# Editing a minibinder against a Spirochaetota dienelactone hydrolase domain-containing protein

The surface covered by the binder had two parts: a helical stretch with nonpolar side chains set among charged ones, and neighbouring loops bearing tryptophan, cysteine, histidine and serine. It belonged to the target, a dienelactone hydrolase domain-containing protein from Spirochaetota. All structures and effects on binding described here were computed, not measured.

Target sequence: MEPGRTYVTYPGPGGVTLQGYLALPPGSGAHPAVLMIHEWWGLNRDITLLADALAKEGYLVLAPDGFRGSVATTPEQAMKQVTGTPREQIAADLDAALEFLRSHPLADPARVATVGFCFGGTQSMFQSTRQANLAATVIFYGGGPIQEASGLGSMGRSGPVLGIYGEQDSSIPVAQVRAFENALKSRGISSTITLYPGVGHAFVKSNTYRNGAAAEQAWRQMVAFLAGALKG

Starting binder, 83 residues: SEYDFSGLSDEEIKERAEEIAREKAEEIADSDSEDEVDDAFMSFFMGVMNAGGDQLSRERLLFIVETFVDTFRASLERLRRAR

The two are predicted to dock like this:
């Protein structure tokens, strides 16, 4: 880890020291900022490469460590770390990460968004239900999408919502995605829910986001969405 | 749903998770693809969570997960060796 410029530490709940990967945009001054939440693997190279890619678009990006140093390289490890980490701890740690990002000298505190993939997509959604002042929320194939308007909480209060899913994702039925879309629309939330044909779960990765196919289309959709919400 | 573990005894949980694990191992036994293994684990986990697994205690969810993991790996290894 390079000292001080790519990995950072910040205070968490109960006095714990949390860590994350901070990717800096070019230029000086205040930037729109994005909390980028990793898949069930943890804070690994895949997510740090995606954070770097988004930072090049002009965002201050923090990829928080949702598992306090634990990184899985097998699905067994991934399932056990997600299951073994208290849900309330994950939520509190991500809220602390968002506070750190919003207060960062390079961040514009009025222009902060969350983006998450798989596990992180679910966490981006849940964080958006708790945080009334998010300027945008992006969800990539987050499992268990909210089925009813009563579960949305503060989601969409201060900015639009983008949901990106694969039509062939057997882990997230299309009907559940449509129920989430309907819940958002019933509350008048500015939202776009896109089902990409021909792809399943977790199709946007550091090695696919420029592949000329659905993964790149979804990445570019997110970039355009964030520009509209955070740079407009 | 076969992924709904709510209300089950420890014995019923073990039996159900083992059955699902054996079935998923059988579905991919003719493949050496690690992507299919990852998909089987994700499909199981998301199935459980979508069927009320988020209402289970962490201890019970860990029991479900560990039972699936152990049985799936043992089953898949056995089936691949028999090829």
């Amino acid at each position: 880890m390079e000292p001080g410029r790519t990995y950072v530490t910040y205070p968490g709940p109960g006095g714990v020291t949390l860590q994350g990967y901070l990717a800096l945009p070019p230029g000086s001054g205040a930037h729109p900022a994005v909390l980028m939440i990793h898949e069930w693997w943890g804070l690994n190279r895949d997510i740090t490469l995606l954070a770097d890619a988004l930072a090049k678009e002009g965002y201050l990006v923090l990829a928080p460590d949702g598992f306090r140093g634990s990184v899985a390289t097998t699905p067994e490890q991934a399932m056990k770390q997600v299951t073994g980490t208290p849900r309330e701890q994950i939520a509190a740690d991500l809220d602390a990460a968002l506070e750190f990002l919003r207060s960062h000298p390079l961040a514009d505190p009025a222009r902060v968004a969350t983006v998450g993939f798989c596990f992180g997509g679910t966490q981006s959604m849940f964080q958006s239900t708790r945080q009334a002042n998010l300027a945008a929320t992006v969800i990539f194939y987050g499992g268990g999408p909210i089925q009813e308007a009563s579960g949305l909480g503060s989601m969409g209060r201060s900015g639009p919502v983008l949901g990106i899913y694969g039509e062939q994702d057997s882990s997230i039925p299309v009907a559940q995605v449509r129920a989430f879309e309907n819940a958002l629309k019933s509350r008048g939330i500015s939202s776009t829910i896109t089902l990409y044909p021909g792809v399943g779960h977790a199709f946007v990765k550091s090695n696919t986001y420029r592949n000329g196919a659905a993964a790149e289309q979804a990445w570019r959709q997110m970039v355009a969405f964030l520009a509209g919400a955070l740079k407009g | 749903s076969e992924y709904d573990f709510s209300g089950l005894s420890d014995e019923e949980i073990k039996e159900r998770a083992e059955e699902i694990a054996r079935e998923k191992a059988e579905e991919i036994a003719d493949s050496d693809s690690e992507d299919e293994v990852d998909d089987a684990f994700m499909s199981f986990f998301m199935g459980v969570m979508n069927a009320g697994g988020d209402q289970l205690s962490r201890e019970r969810l860990l029991f479900i997960v560990e039972t699936f993991v152990d049985t799936f790996r043992a089953s898949l290894e056995r089936l691949r060796r028999a090829r």

At the start, the binder's second helix laid M42, F45 and M46 against the target's loops, with F41 and F45 meeting the helical stretch. Its third helix ran along that stretch, from binder R58 at target T83 to a salt bridge between binder R73 and target E76.

1. L62->D likely made the binder much looser than the starting design, which remained the running best. In the third helix, L62 had rested against target T83 and G84, whereas aspartate only grazed T83. Binder R58 and R73 also lost packing, although D54 gained a salt bridge to target R87. A short, charged side chain probably could not replace the nonpolar cover that leucine provided in this pose.

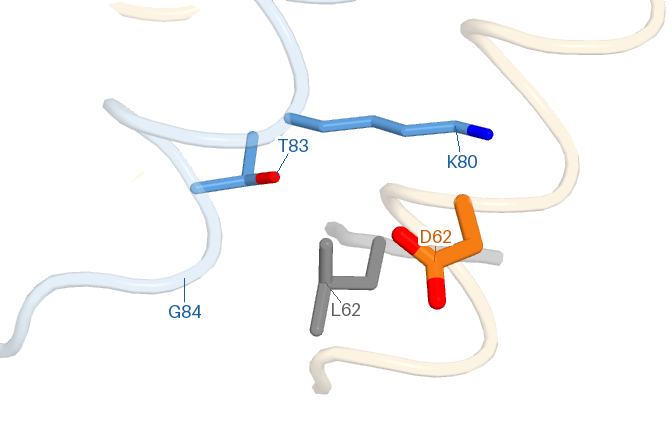
L62->D beside target K80, T83 and G84, with the old side chain in gray, the new one in orange and target residues in blue. These views use one predicted model apiece and draw its polar contacts as dashes; the text follows the consensus of the predictions, so the two can differ.

2. In the mutant with F41->R, M42->L, F45->L and V65->F, predicted recognition of the target was far poorer than in the running best. The original residues had together covered target W40, C118, H201 and much of the helical stretch. The mutant could not be placed reliably, so its contacts were unknown and no single edit could be blamed.

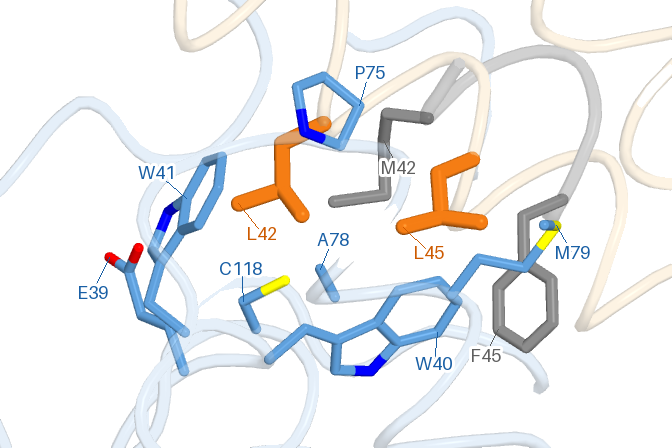
F45->L and M42->L with target W40, P75, M79 and C118.

3. The computed binding call for D38->E, F41->K, M46->Y and E66->Y was a large loss. The binder shifted, and its K41 formed a salt bridge with target E76 but lacked phenylalanine's contact with M79. Binder position 46 moved from target G143 and S171 to W40 and C118, while binder M42 lost C118, perhaps crowded out by the tyrosine. Binder Y66 reached target E76 and K80, and binder E38 stayed peripheral. The edits' effects could not be separated.

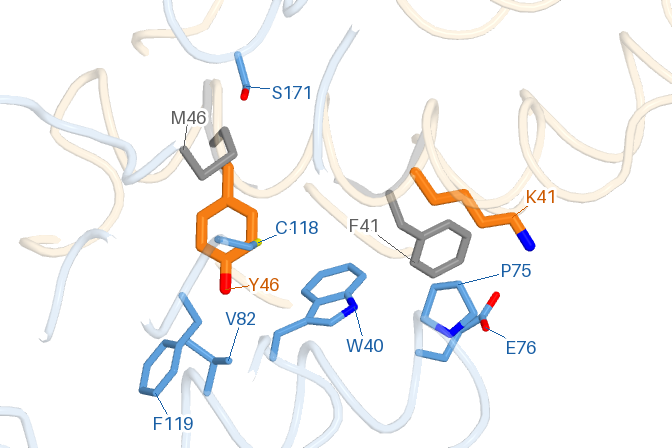
M46->Y and F41->K with target W40, P75, E76, C118 and S171.

4. N50->Y likely made the binder neither tighter nor looser. Late in the second helix, N50 had hydrogen-bonded to the backbone of target S171. Tyrosine bonded to target T122 instead and lay against G143 and G144. The new contacts may simply have balanced the bond given up, and the edit was not kept.

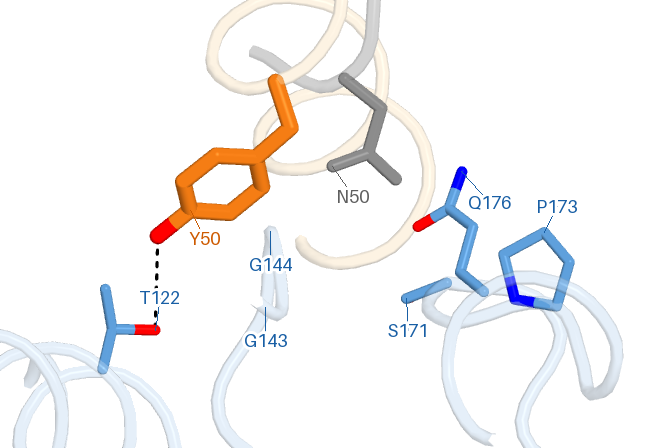
N50->Y with target T122, G143, G144 and S171.

5. With S43->A, L62->E, V65->F and E66->Y, modelled recognition improved, and this mutant became the running best. The binder settled into a different pose. Valine at 65 had met only target M79, but phenylalanine spanned W40, P75, E76 and M79. Binder Y66 covered target E76 and M79, binder position 62 moved from target T83 and G84 to M79, and binder A43 met target H201. Binder Y3 and K24 also reached target S171 and S170, respectively, while binder F41 lost target E76 and M79. Broad rings plausibly suited the helical stretch, but the gain belonged to the four edits together.

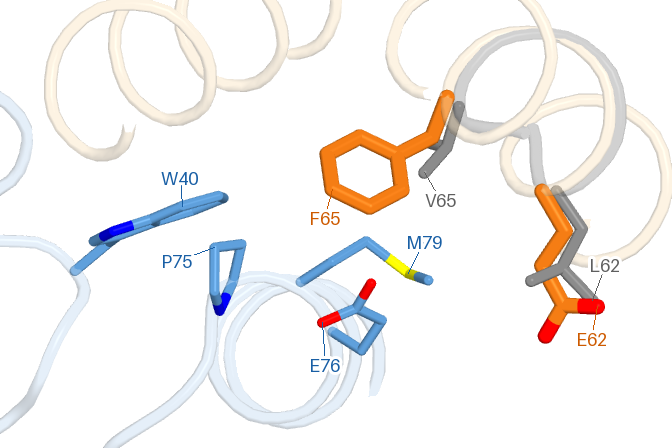
V65->F and L62->E with target W40, P75, E76 and M79, the old binder laid onto the new pose.

6. The predicted binding call for A43->L was no change, so alanine stayed. Both side chains sat against target H201 from the second helix. Binder Y3 and K24 lost their hold on target S171 and S170, while binder N50 regained its bond to S171 and binder L61 met target T83. These exchanges may have cancelled out.

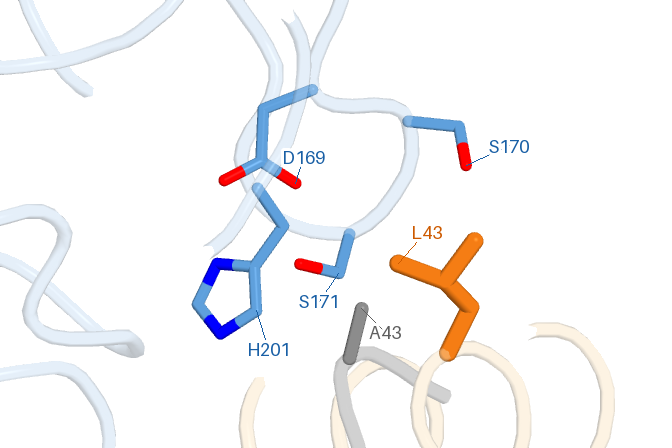
A43->L with target D169, S170, S171 and H201.

7. D39->V, A43->H, M46->I and F65->M together likely made the binder much looser, and none was retained. In a shifted pose, binder position 39 lost its salt bridge to target K205, and binder H43 sat at target S171 instead of H201. Binder position 46 left target W40, V82 and C118 for S171, and binder M65 held only target M79. Loosening several anchors at once probably accounted for the drop.

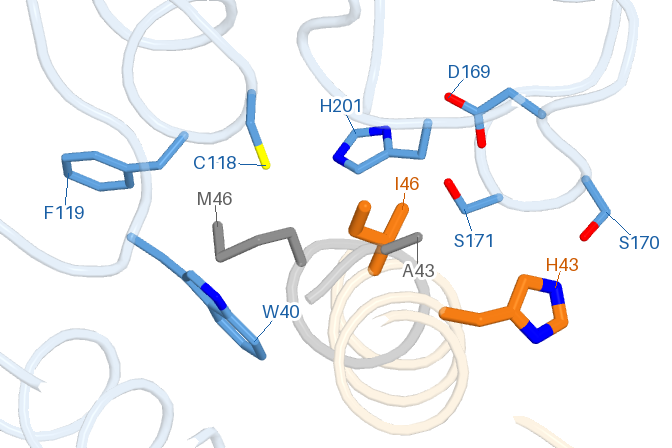
M46->I and A43->H with target W40, C118, S171 and H201.

8. In the F41->T mutant, predicted recognition was improved, making it the running best. Threonine kept this second-helix position against target W40 and P75 with much less bulk. Binder Y66 gained a hydrogen bond to target E76, although binder F45 and F65 lost target V82 and W40, respectively. One reading is that the ring at 41 had become surplus once binder F65 occupied the same patch.

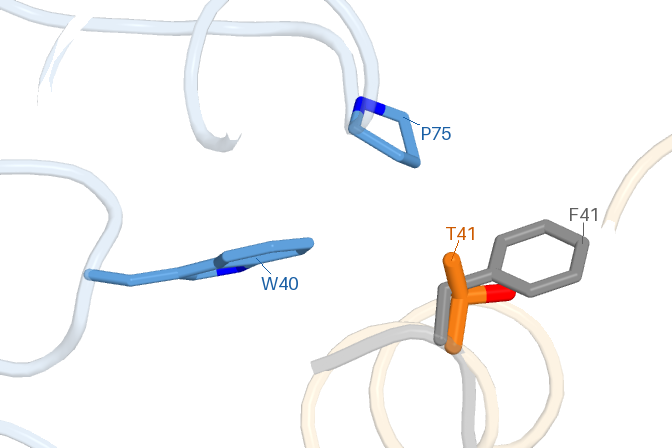
F41->T with target W40 and P75.

9. The computed call for D35->L was no change in binding, and the edit was dropped. Early in the second helix, aspartate had only brushed target N207. Leucine leaned on target K205, while binder T41 lost target W40. Extra nonpolar contact at this edge apparently added little.

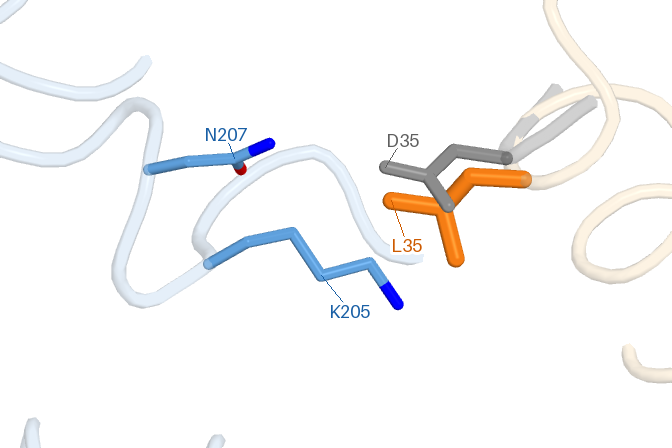
D35->L with target K205 and N207.

10. F65->L likely made the binder far looser than the running best, so phenylalanine stayed. From the third helix, the ring had covered target P75, E76 and M79, of which leucine reached only M79. Binder M46 also lost target W40 and V82. This single edit suggested that, in this pose, position 65 needed the breadth of a ring as well as nonpolar character.

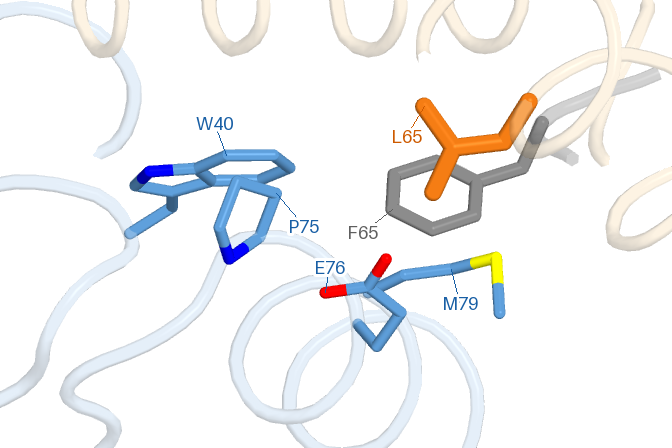
F65->L with target W40, P75, E76 and M79.

11. In the D39->W mutant, modelled recognition was poorer, and the running best stood. The second-helix aspartate had touched target A202 and paired with K205, despite lying near the like charge of target E39. Tryptophan merely rested against K205. The salt bridge and compact fit were probably worth more than any relief from repulsion.

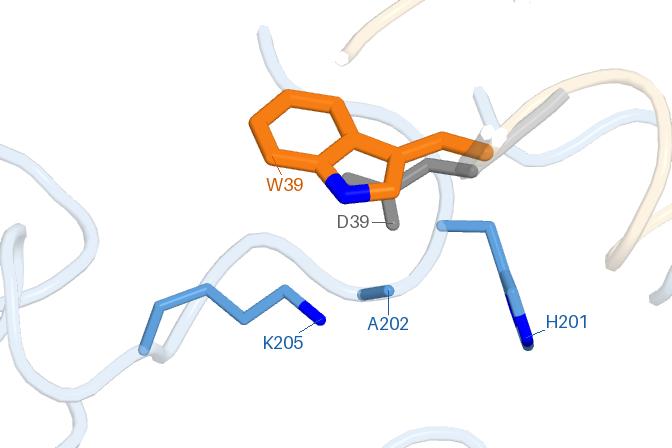
D39->W with target H201, A202 and K205.

12. The predicted call for R58->K was unchanged binding, and arginine was kept. By now this third-helix residue only skimmed target T83 and G84, and lysine likewise skimmed T83. Binder T41 and M46 lost target W40 and F119, respectively, without evident cost. A swap that preserved charge at a marginal contact was presumably easy to tolerate.

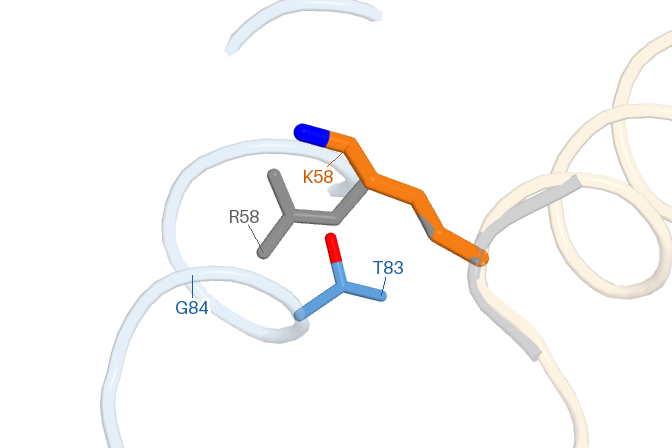
R58->K with target T83 and G84.

13. M42->E likely made the binder tighter, and the edit was carried into the running best. In the middle of the second helix, glutamate retained methionine's contacts with target E39, W40, C118 and H201, and added a hydrogen bond to the backbone of W40. A carboxylate is a good acceptor for a backbone amide, and that bond plausibly outweighed the cost of approaching the negative charge of target E39.

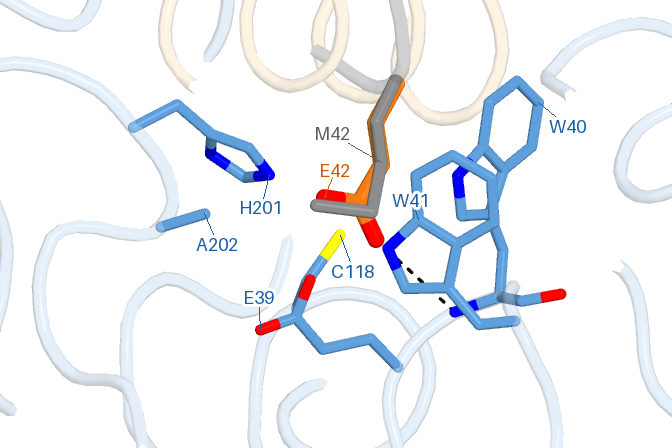
M42->E with target E39, W40, C118 and H201.

14. In the E62->T mutant, computed recognition was about equal to that of the running best, which kept glutamate. E62 had lain against target M79. Threonine hardly reached it, and binder Y66 lost it too. These particular contacts therefore seemed dispensable in this pose.

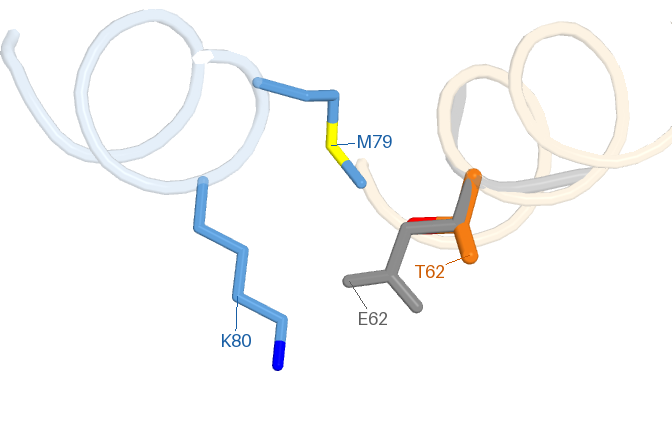
E62->T with target M79 and K80.

15. The predicted binding call for A43->I was a loss, so alanine stayed again. Isoleucine still met target H201, but binder Y3, K24 and D38 lost target S171, S170 and W41, respectively. Leucine had caused nearly the same changes without penalty, so the contacts did not explain the difference. Isoleucine's branch near the backbone may have fitted less well, or the intervening edits at binder positions 41 and 42 may have mattered.

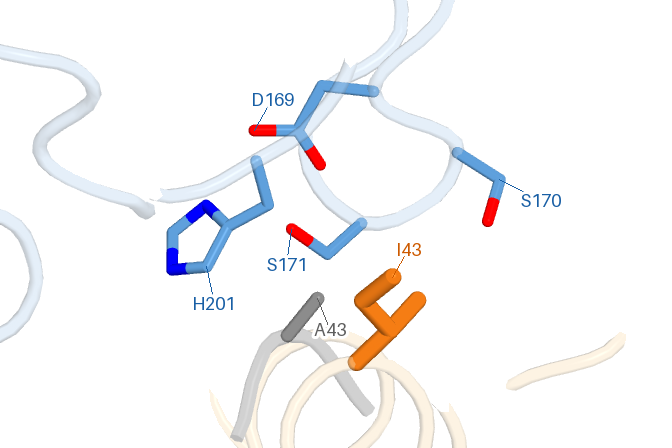
A43->I with target D169, S170, S171 and H201.

16. L61->I likely left the binder neither tighter nor looser, and leucine was retained. Both isomers rested on target T83 from the third helix. Binder M49 moved from target V82 to T83 and R87, while binder D54 lost its salt bridge to R87. The rearrangement appeared to be an even trade.

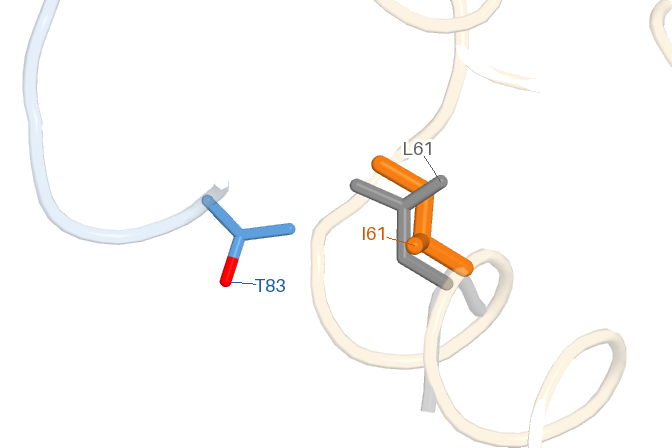
L61->I with target T83.

The best design overall was mutant 13, which carried F41->T, M42->E, S43->A, L62->E, V65->F and E66->Y. It was predicted to bind far better than the start, and its interface was modelled with confidence.

Final sequence: SEYDFSGLSDEEIKERAEEIAREKAEEIADSDSEDEVDDATEAFFMGVMNAGGDQLSRERLEFIFYTFVDTFRASLERLRRAR

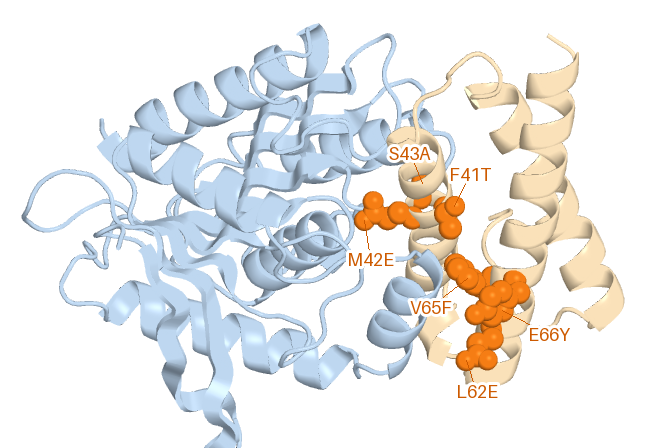
The whole final complex, with the target in pale blue, the binder in pale orange and side chains that differ from the start as orange spheres.

Against the target's helical stretch, the predictions favored a broad aromatic side chain at binder position 65, covering target P75, E76 and M79. Binder Y66 lay alongside it, though its contribution was never isolated. With those rings in place, compact threonine was preferred to phenylalanine at binder position 41.

At the target's loops, they favored glutamate at binder position 42 to bond with the backbone of target W40, aspartate at 39 to pair with target K205, and alanine at 43 against target H201, where leucine was also tolerated. Binder F45 and M46 supplied nonpolar contact around target W40, but were changed only within combined edits, all of which fared far worse.

The substitutions tried at binder positions 35, 50, 58 and 61 made little predicted difference, as did threonine at 62 in the later pose. The predictions argued against leucine at 65, tryptophan at 39, isoleucine at 43 and, in the starting pose, aspartate at 62.